# Reading a nanobody's contacts with a phosphopantetheine-binding protein

The nanobody covers a largely acidic surface of a phosphopantetheine-binding protein from Paenibacillus, where helices and adjoining loops mix carboxylates with a few hydrophobic side chains. All structures and binding effects here are computed predictions, not experimental findings.

Target sequence: MGKNEILRVLEEIAEFEEEIVLEMDLKNDLEFDSLMYIDLAVKIKKITGREISAFELSNFNKVGDIVEFVGSLQK

Starting nanobody: EVQLVESGGGLVQAGESLRLSCAASGSTSDIRRMGWYRQPPGKQREGVAAIKADGELLYAESVKGRFAISKANAKNTVYLQMNSLRPEDTAVYYCKVHQGGVSYWGQGTQVTVSS

This is the structural model for those sequences.
Amino acid sequence: MGKNEILRVLEEIAEFEEEIVLEMDLKNDLEFDSLMYIDLAVKIKKITGREISAFELSNFNKVGDIVEFVGSLQK
Amino acid sequence: EVQLVESGGGLVQAGESLRLSCAASGSTSDIRRMGWYRQPPGKQREGVAAIKADGELLYAESVKGRFAISKANAKNTVYLQMNSLRPEDTAVYYCKVHQGGVSYWGQGTQVTVSS
């Protein structure tokens, strides 16, 4: 049930002016780079209490993959 | 509408230090993030360090403990102190500013670390 929270986190990190949708590609649509994955890892730890590395996060392709992953950690 | 002036690059020996500067000018009132990226020879550009508007600092794992980012708030200038430099730190270093939904990049400054 963290879908809206993680979407807000992604919008904050990407500083995207429009609504982010699940089909968007993190690198190609949101221009995620290594620093943005580090920021995301910090935020995910704050939300879930779970450690994940920026490197592991960089293996996800789409916004929806991140949302699904974070949701699985909270249940 | 934002102009970036980078300085401080050069050729140094491994173990030495350099300090990079990036001054932002123009319409700078809503800068939300300032940071440094680098492009090593033959590789993609990668993030090095950033400072966010709330003061949060971000570092790539490869530079933690060796590099320090700071900002002179009155001047909209960000600094990258690079200590204990290694040959793998050799790259063109770029300053980036994000403001108003737009990213602004400097033209880059070469840092070369010889062994």

Numbering runs sequentially along each chain rather than following an antibody scheme. Every mutation is in the nanobody, and each variant is compared with the parent sequence, meaning the best design so far.

## 1. What happens on changing histidine 98 to arginine?

Prediction: Binding improves. In CDR3, His98 rests against target Glu15. Arg98 hydrogen-bonds to the backbone of target Ala14 and forms a salt bridge with target Glu31, although nanobody Arg33 loses its bridge to target Asp39. A long, positive side chain seems well suited to this acidic loop region. The variant becomes the parent sequence.

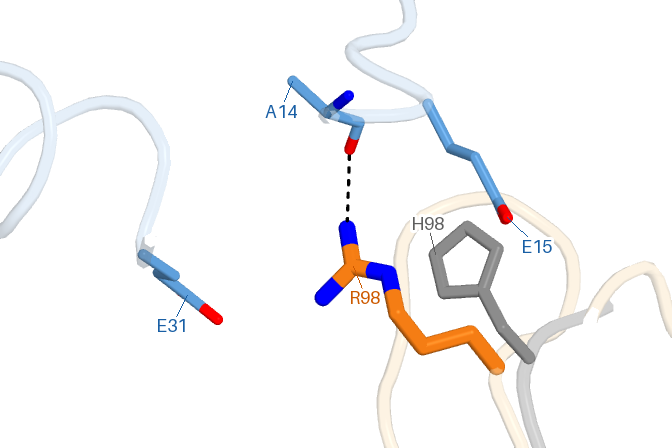
Histidine 98 to arginine, with the old side chain gray, the new one orange and target Ala14, Glu15 and Glu31 blue. Only one of the repeated predictions is pictured each time, with dashes for its possible hydrogen bonds; only those that persist from model to model count as bonds in the text.

## 2. What is the effect of tyrosine 59 to isoleucine?

Prediction: Binding stays about the same. Either side chain at this CDR2 position only grazes target Ile38, suggesting a peripheral role. Nanobody Arg33 regains its salt bridge with target Asp39, to no evident benefit. The mutation is not kept.

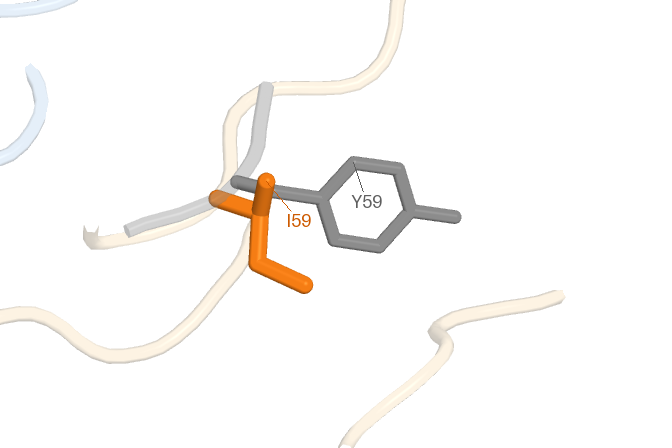
Tyrosine 59 to isoleucine, with no target residue close enough to be drawn.

## 3. How does glycine 101 to aspartate fare?

Prediction: Binding is essentially unchanged. Gly101 in CDR3 brushes target Glu15, whereas aspartate lies against target Phe16 and Glu17 and hydrogen-bonds to the latter's backbone. Nanobody Arg33 also gains a backbone hydrogen bond and a salt bridge with target Glu15. Repulsion may cancel these gains, since Asp101 sits near target Glu17 and Glu18, and nanobody Asp30 now approaches Glu17 too. Glycine stays.

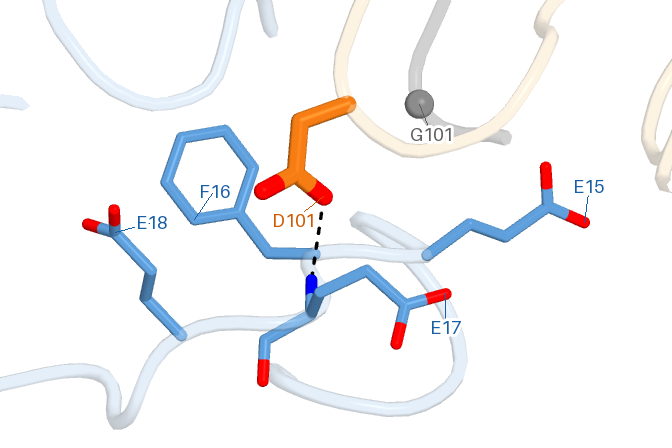
Glycine 101 to aspartate, beside target Glu15, Phe16, Glu17 and Glu18.

## 4. What comes of glycine 100 to arginine?

Prediction: There is little difference in binding. This CDR3 position exchanges a faint contact with target Glu17 for a hydrogen bond from its backbone to target Glu15. The new positive charge forms no salt bridge, which may be why it adds so little. The parent sequence is unchanged.

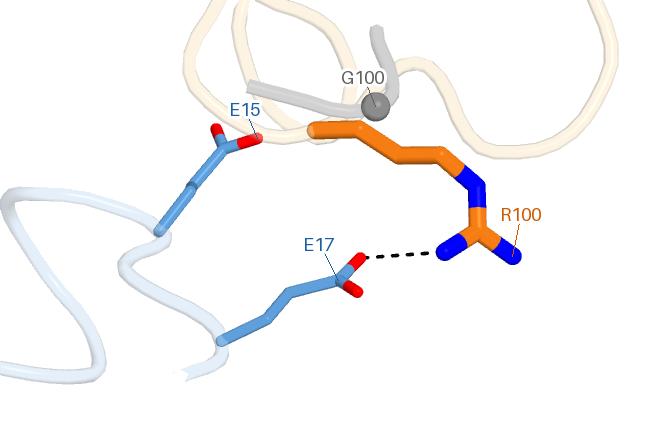
Glycine 100 to arginine, near target Glu15 and Glu17.

## 5. What about alanine 53 to arginine, glutamate 56 to methionine and glycine 100 to proline?

Prediction: Together they boost binding. In CDR2, position 53 has no stable target contact before or after. Glu56 forms a salt bridge with target Lys43 but sits near the like-charged target Asp39; neutral methionine removes both interactions and nestles against target Asp39 and Val42.

Pro100 only skims target Glu15 but may stiffen CDR3. Meanwhile, nanobody Arg98 gains a hydrogen bond to that glutamate's backbone, and nanobody Arg32 forms a salt bridge with its side chain. This variant cannot apportion the credit, and all three mutations are carried forward.

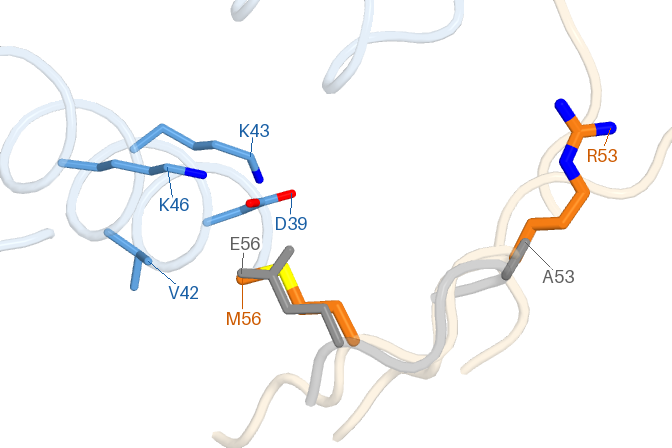
Glutamate 56 to methionine and alanine 53 to arginine, with target Asp39, Val42, Lys43 and Lys46.

## 6. What follows from arginine 98 to phenylalanine?

Prediction: Binding is greatly diminished. Arg98 hydrogen-bonds to the target backbone at Ala14 and Glu15 and pairs with target Glu31. An uncharged aromatic ring can do neither, and it makes only glancing contact with target Glu15 and Asp33. Nanobody Lys96 also loses its salt bridge with target Asp33. Arginine is retained.

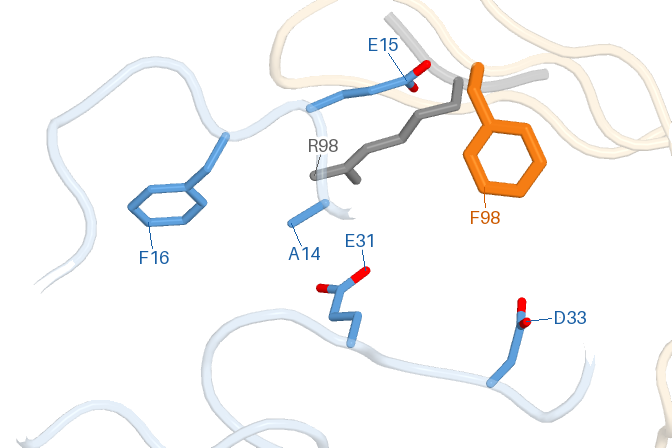
Arginine 98 to phenylalanine, among target Ala14, Glu15, Phe16, Glu31 and Asp33.

## 7. How do arginine 53 to serine, methionine 56 to leucine and serine 103 to arginine fare together?

Prediction: The combination severely impairs binding, and no reliable bound arrangement emerges. In the parent sequence, Arg53 has no lasting target contact, Met56 lies against target Asp39 and Val42, and Ser103 in CDR3 grazes target Glu31. Branched leucine might fit poorly, or Arg103 might crowd its neighbors, but the cause cannot be isolated. None is kept.

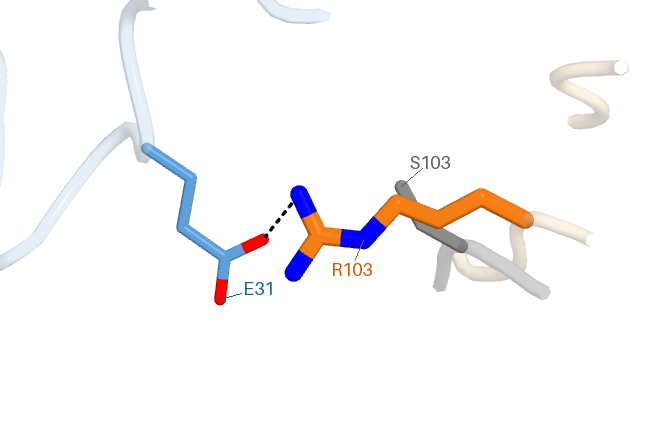
Serine 103 to arginine, beside target Glu31.

## 8. What does arginine 98 to proline do?

Prediction: Binding drops sharply, and the nanobody cannot be placed with confidence. Proline has neither the charge to pair with target Glu31 nor the donors to bond with the target backbone at Ala14 and Glu15. Its ring may also distort CDR3. The parent sequence stands.

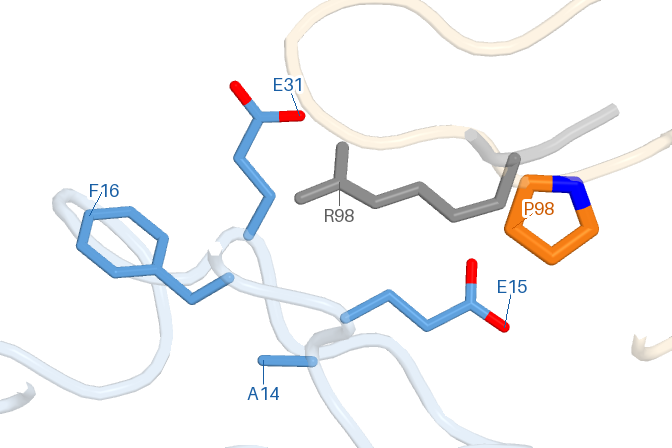
Arginine 98 to proline, facing target Ala14, Glu15, Phe16 and Glu31.

## 9. What is the result of lysine 52 to histidine?

Prediction: Binding is strongly impaired. Lys52 in CDR2 lies against target Asp39 and forms a salt bridge with it, despite the nearby positive charge of target Lys43. Histidine, shorter and mostly neutral, offers only a hydrogen bond to that aspartate. The charge pair and close fit appear to outweigh the repulsion, so lysine stays.

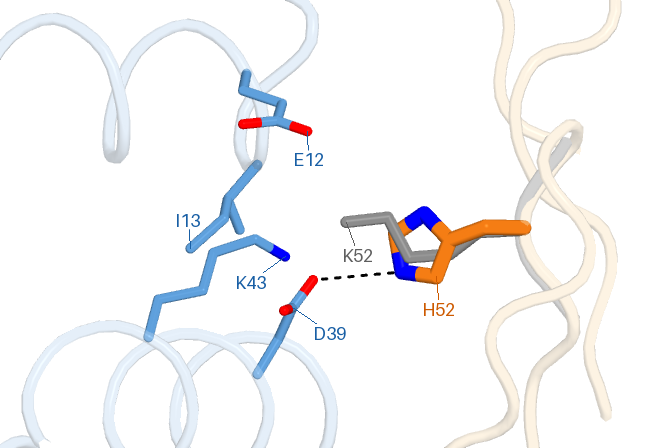
Lysine 52 to histidine, with target Glu12, Ile13, Asp39 and Lys43.

## 10. How about arginine 98 to isoleucine?

Prediction: This greatly diminishes binding and leaves no dependable model of the complex. Isoleucine's branched hydrocarbon cannot replace arginine's bonds to the target backbone or its pairing with target Glu31. As with phenylalanine, hydrophobic bulk seems a poor match for this polar site. The variant is set aside.

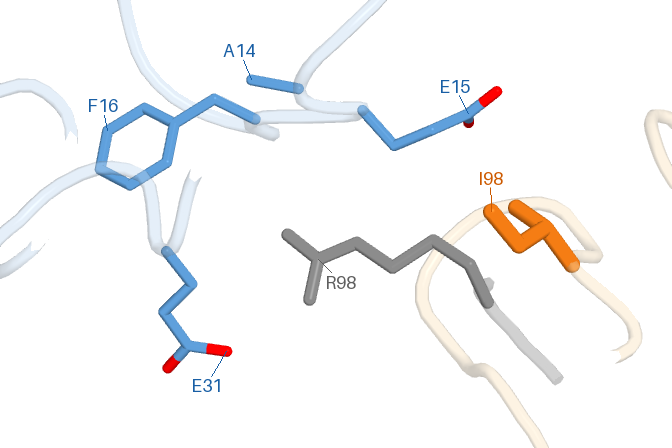
Arginine 98 to isoleucine, near target Ala14, Glu15, Phe16 and Glu31.

## 11. What happens with arginine 32 to lysine, arginine 98 to histidine and proline 100 to arginine?

Prediction: Binding suffers heavily. Lys32 in CDR1 still rests on target Glu15 but lacks arginine's salt bridge. His98 keeps the hydrogen bond to target Ala14 and contact with target Glu15, while losing the bond to the Glu15 backbone and the bridge to target Glu31. Arg100 only brushes target Glu17. Given variant 1, position 98 probably contributes, though the effects are not separated here. All three are dropped.

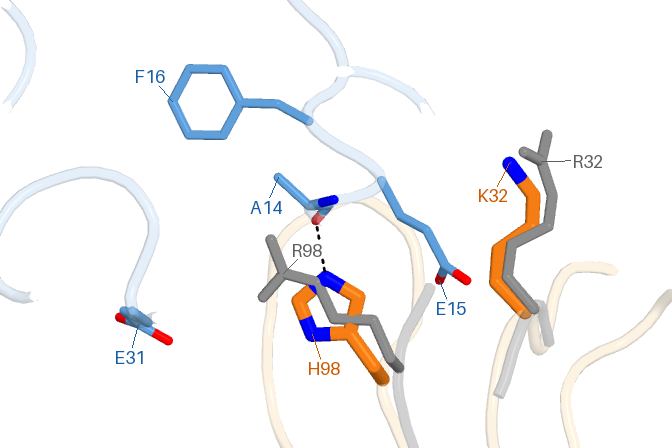
Arginine 98 to histidine and arginine 32 to lysine, with target Ala14, Glu15, Phe16 and Glu31.

## 12. What is the effect of arginine 32 to alanine?

Prediction: The mutation improves binding. Ala32 still sits against target Glu15, but the salt bridge is gone, so the contacts do not explain the gain. A small side chain might ease crowding where CDR1 and CDR3 meet the same glutamate. This becomes the parent sequence.

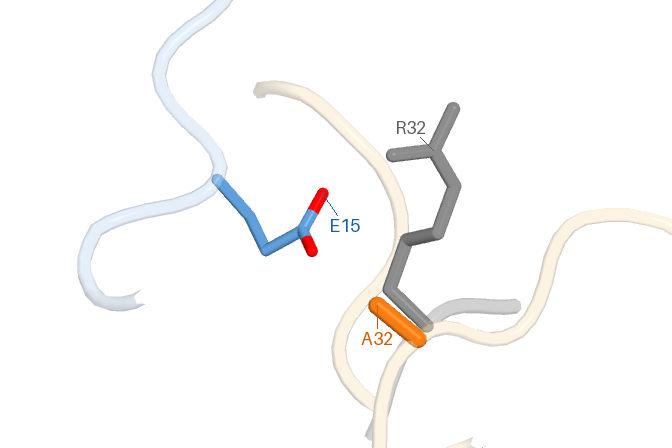
Arginine 32 to alanine, beside target Glu15.

## 13. What comes of leucine 58 to methionine?

Prediction: Binding is diminished. Leu58 in CDR2 rests on target Asp39, while methionine also reaches target Leu35 and Ile38. Nanobody Asp54 is no longer close to the like-charged target Glu12 either. These changes look favorable and leave the loss unexplained, although methionine's flexibility may carry a cost. Leucine remains.

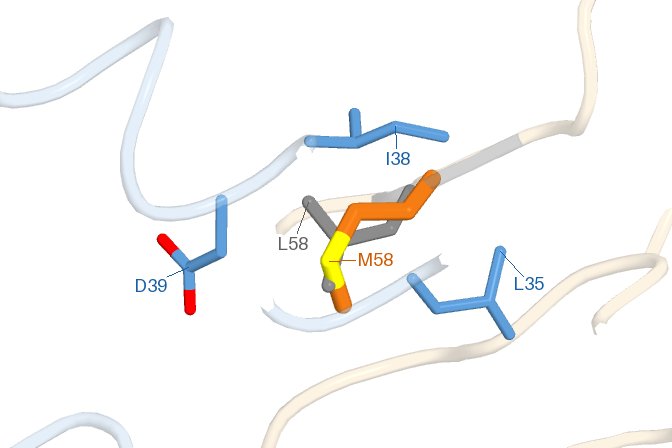
Leucine 58 to methionine, with target Leu35, Ile38 and Asp39.

## 14. How does alanine 50 to serine fare?

Prediction: It impairs binding. Both side chains at this CDR2 position lightly touch target Leu35, but with serine, nanobody Lys52 loses its close fit against target Asp39. A hydroxyl may be unwelcome beside the hydrophobic leucine and may nudge the loop. Alanine is kept.

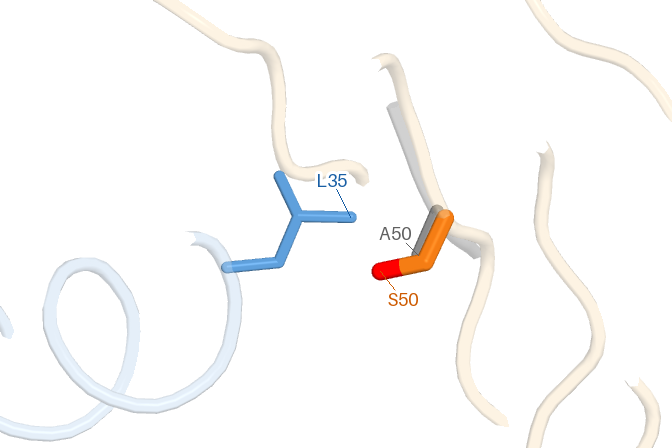
Alanine 50 to serine, next to target Leu35.

## 15. What does proline 100 to arginine do?

Prediction: Binding falls steeply. Proline grazes target Glu15, and arginine merely adds a faint contact with target Glu17. Nearby, nanobody Arg98 loses both its snug contact with target Glu15 and its hydrogen bond to that residue's backbone. Since arginine and glycine perform alike in variant 4, the likely cost is losing proline's control of loop shape. Proline stays.

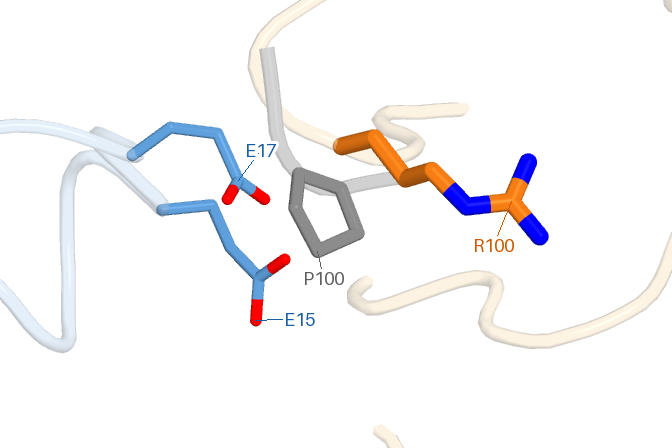
Proline 100 to arginine, near target Glu15 and Glu17.

## 16. What follows from proline 100 to aspartate?

Prediction: Binding is greatly impaired. In place of proline's light touch on target Glu15, aspartate puts a negative charge near target Glu17, and nanobody Arg98 again loses its close fit against target Glu15. Repulsion may contribute, but similar losses with opposite charges point to the missing proline ring. The mutation is not kept.

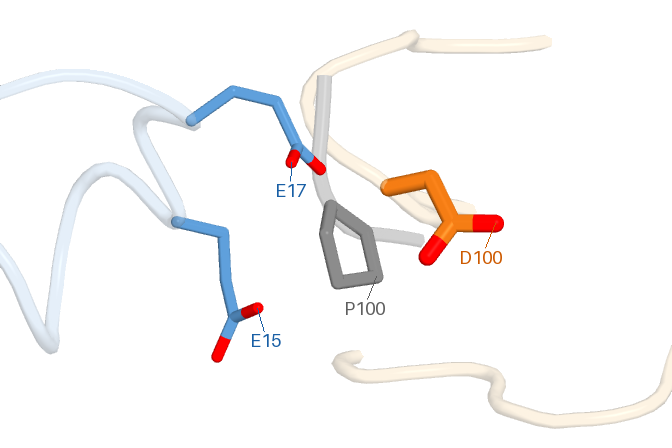
Proline 100 to aspartate, near target Glu15 and Glu17.

## What does this target want from a binder?

The best design is variant 12, which carries Ala32, Arg53, Met56, Arg98 and Pro100. It is predicted to bind far better than the starting nanobody, with moderate confidence in the modelled interface.

Final nanobody: EVQLVESGGGLVQAGESLRLSCAASGSTSDIARMGWYRQPPGKQREGVAAIKRDGMLLYAESVKGRFAISKANAKNTVYLQMNSLRPEDTAVYYCKVRQPGVSYWGQGTQVTVSS

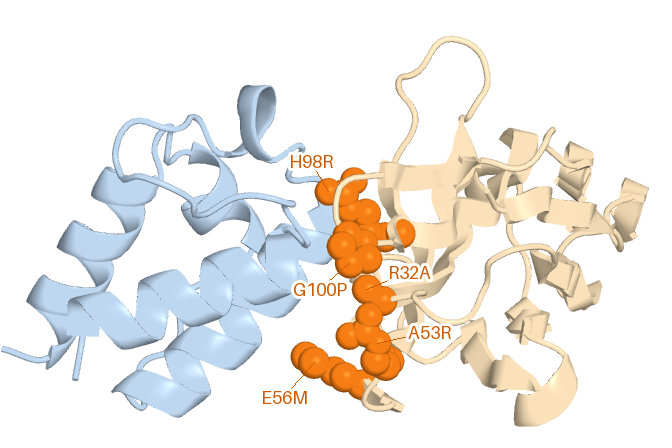
The whole final complex, with the target pale blue, the nanobody pale orange and side chains that differ from the start as orange spheres.

The predictions favor positive side chains with specific partners. Nanobody Arg98 joins target Glu31 and the backbone of target Ala14 and Glu15, while nanobody Lys52 pairs with target Asp39. Proline at 100 appears to hold Arg98 in place, and small alanine is preferred to arginine at 32. Along the target helix bearing Leu35, Asp39 and Val42, the nanobody does best with nonpolar Ala50, Leu58 and Met56, though Met56 is never tested alone.

Unmutated nanobody residues complete the modelled interface. Framework Tyr37 and Gly47 hydrogen-bond to target Asp33 and Ser34, respectively, and Lys96 pairs with target Asp33. Nanobody Arg33 and Gly101 bond to the target backbone at Ile13 and Glu15, respectively.

The predictions argue against hydrophobic replacements at 98, histidine at 52, serine at 50, methionine at 58 and swapping Pro100 for a charged residue. Even on this acidic surface, extra positive charge or extra contact does not by itself improve predicted binding.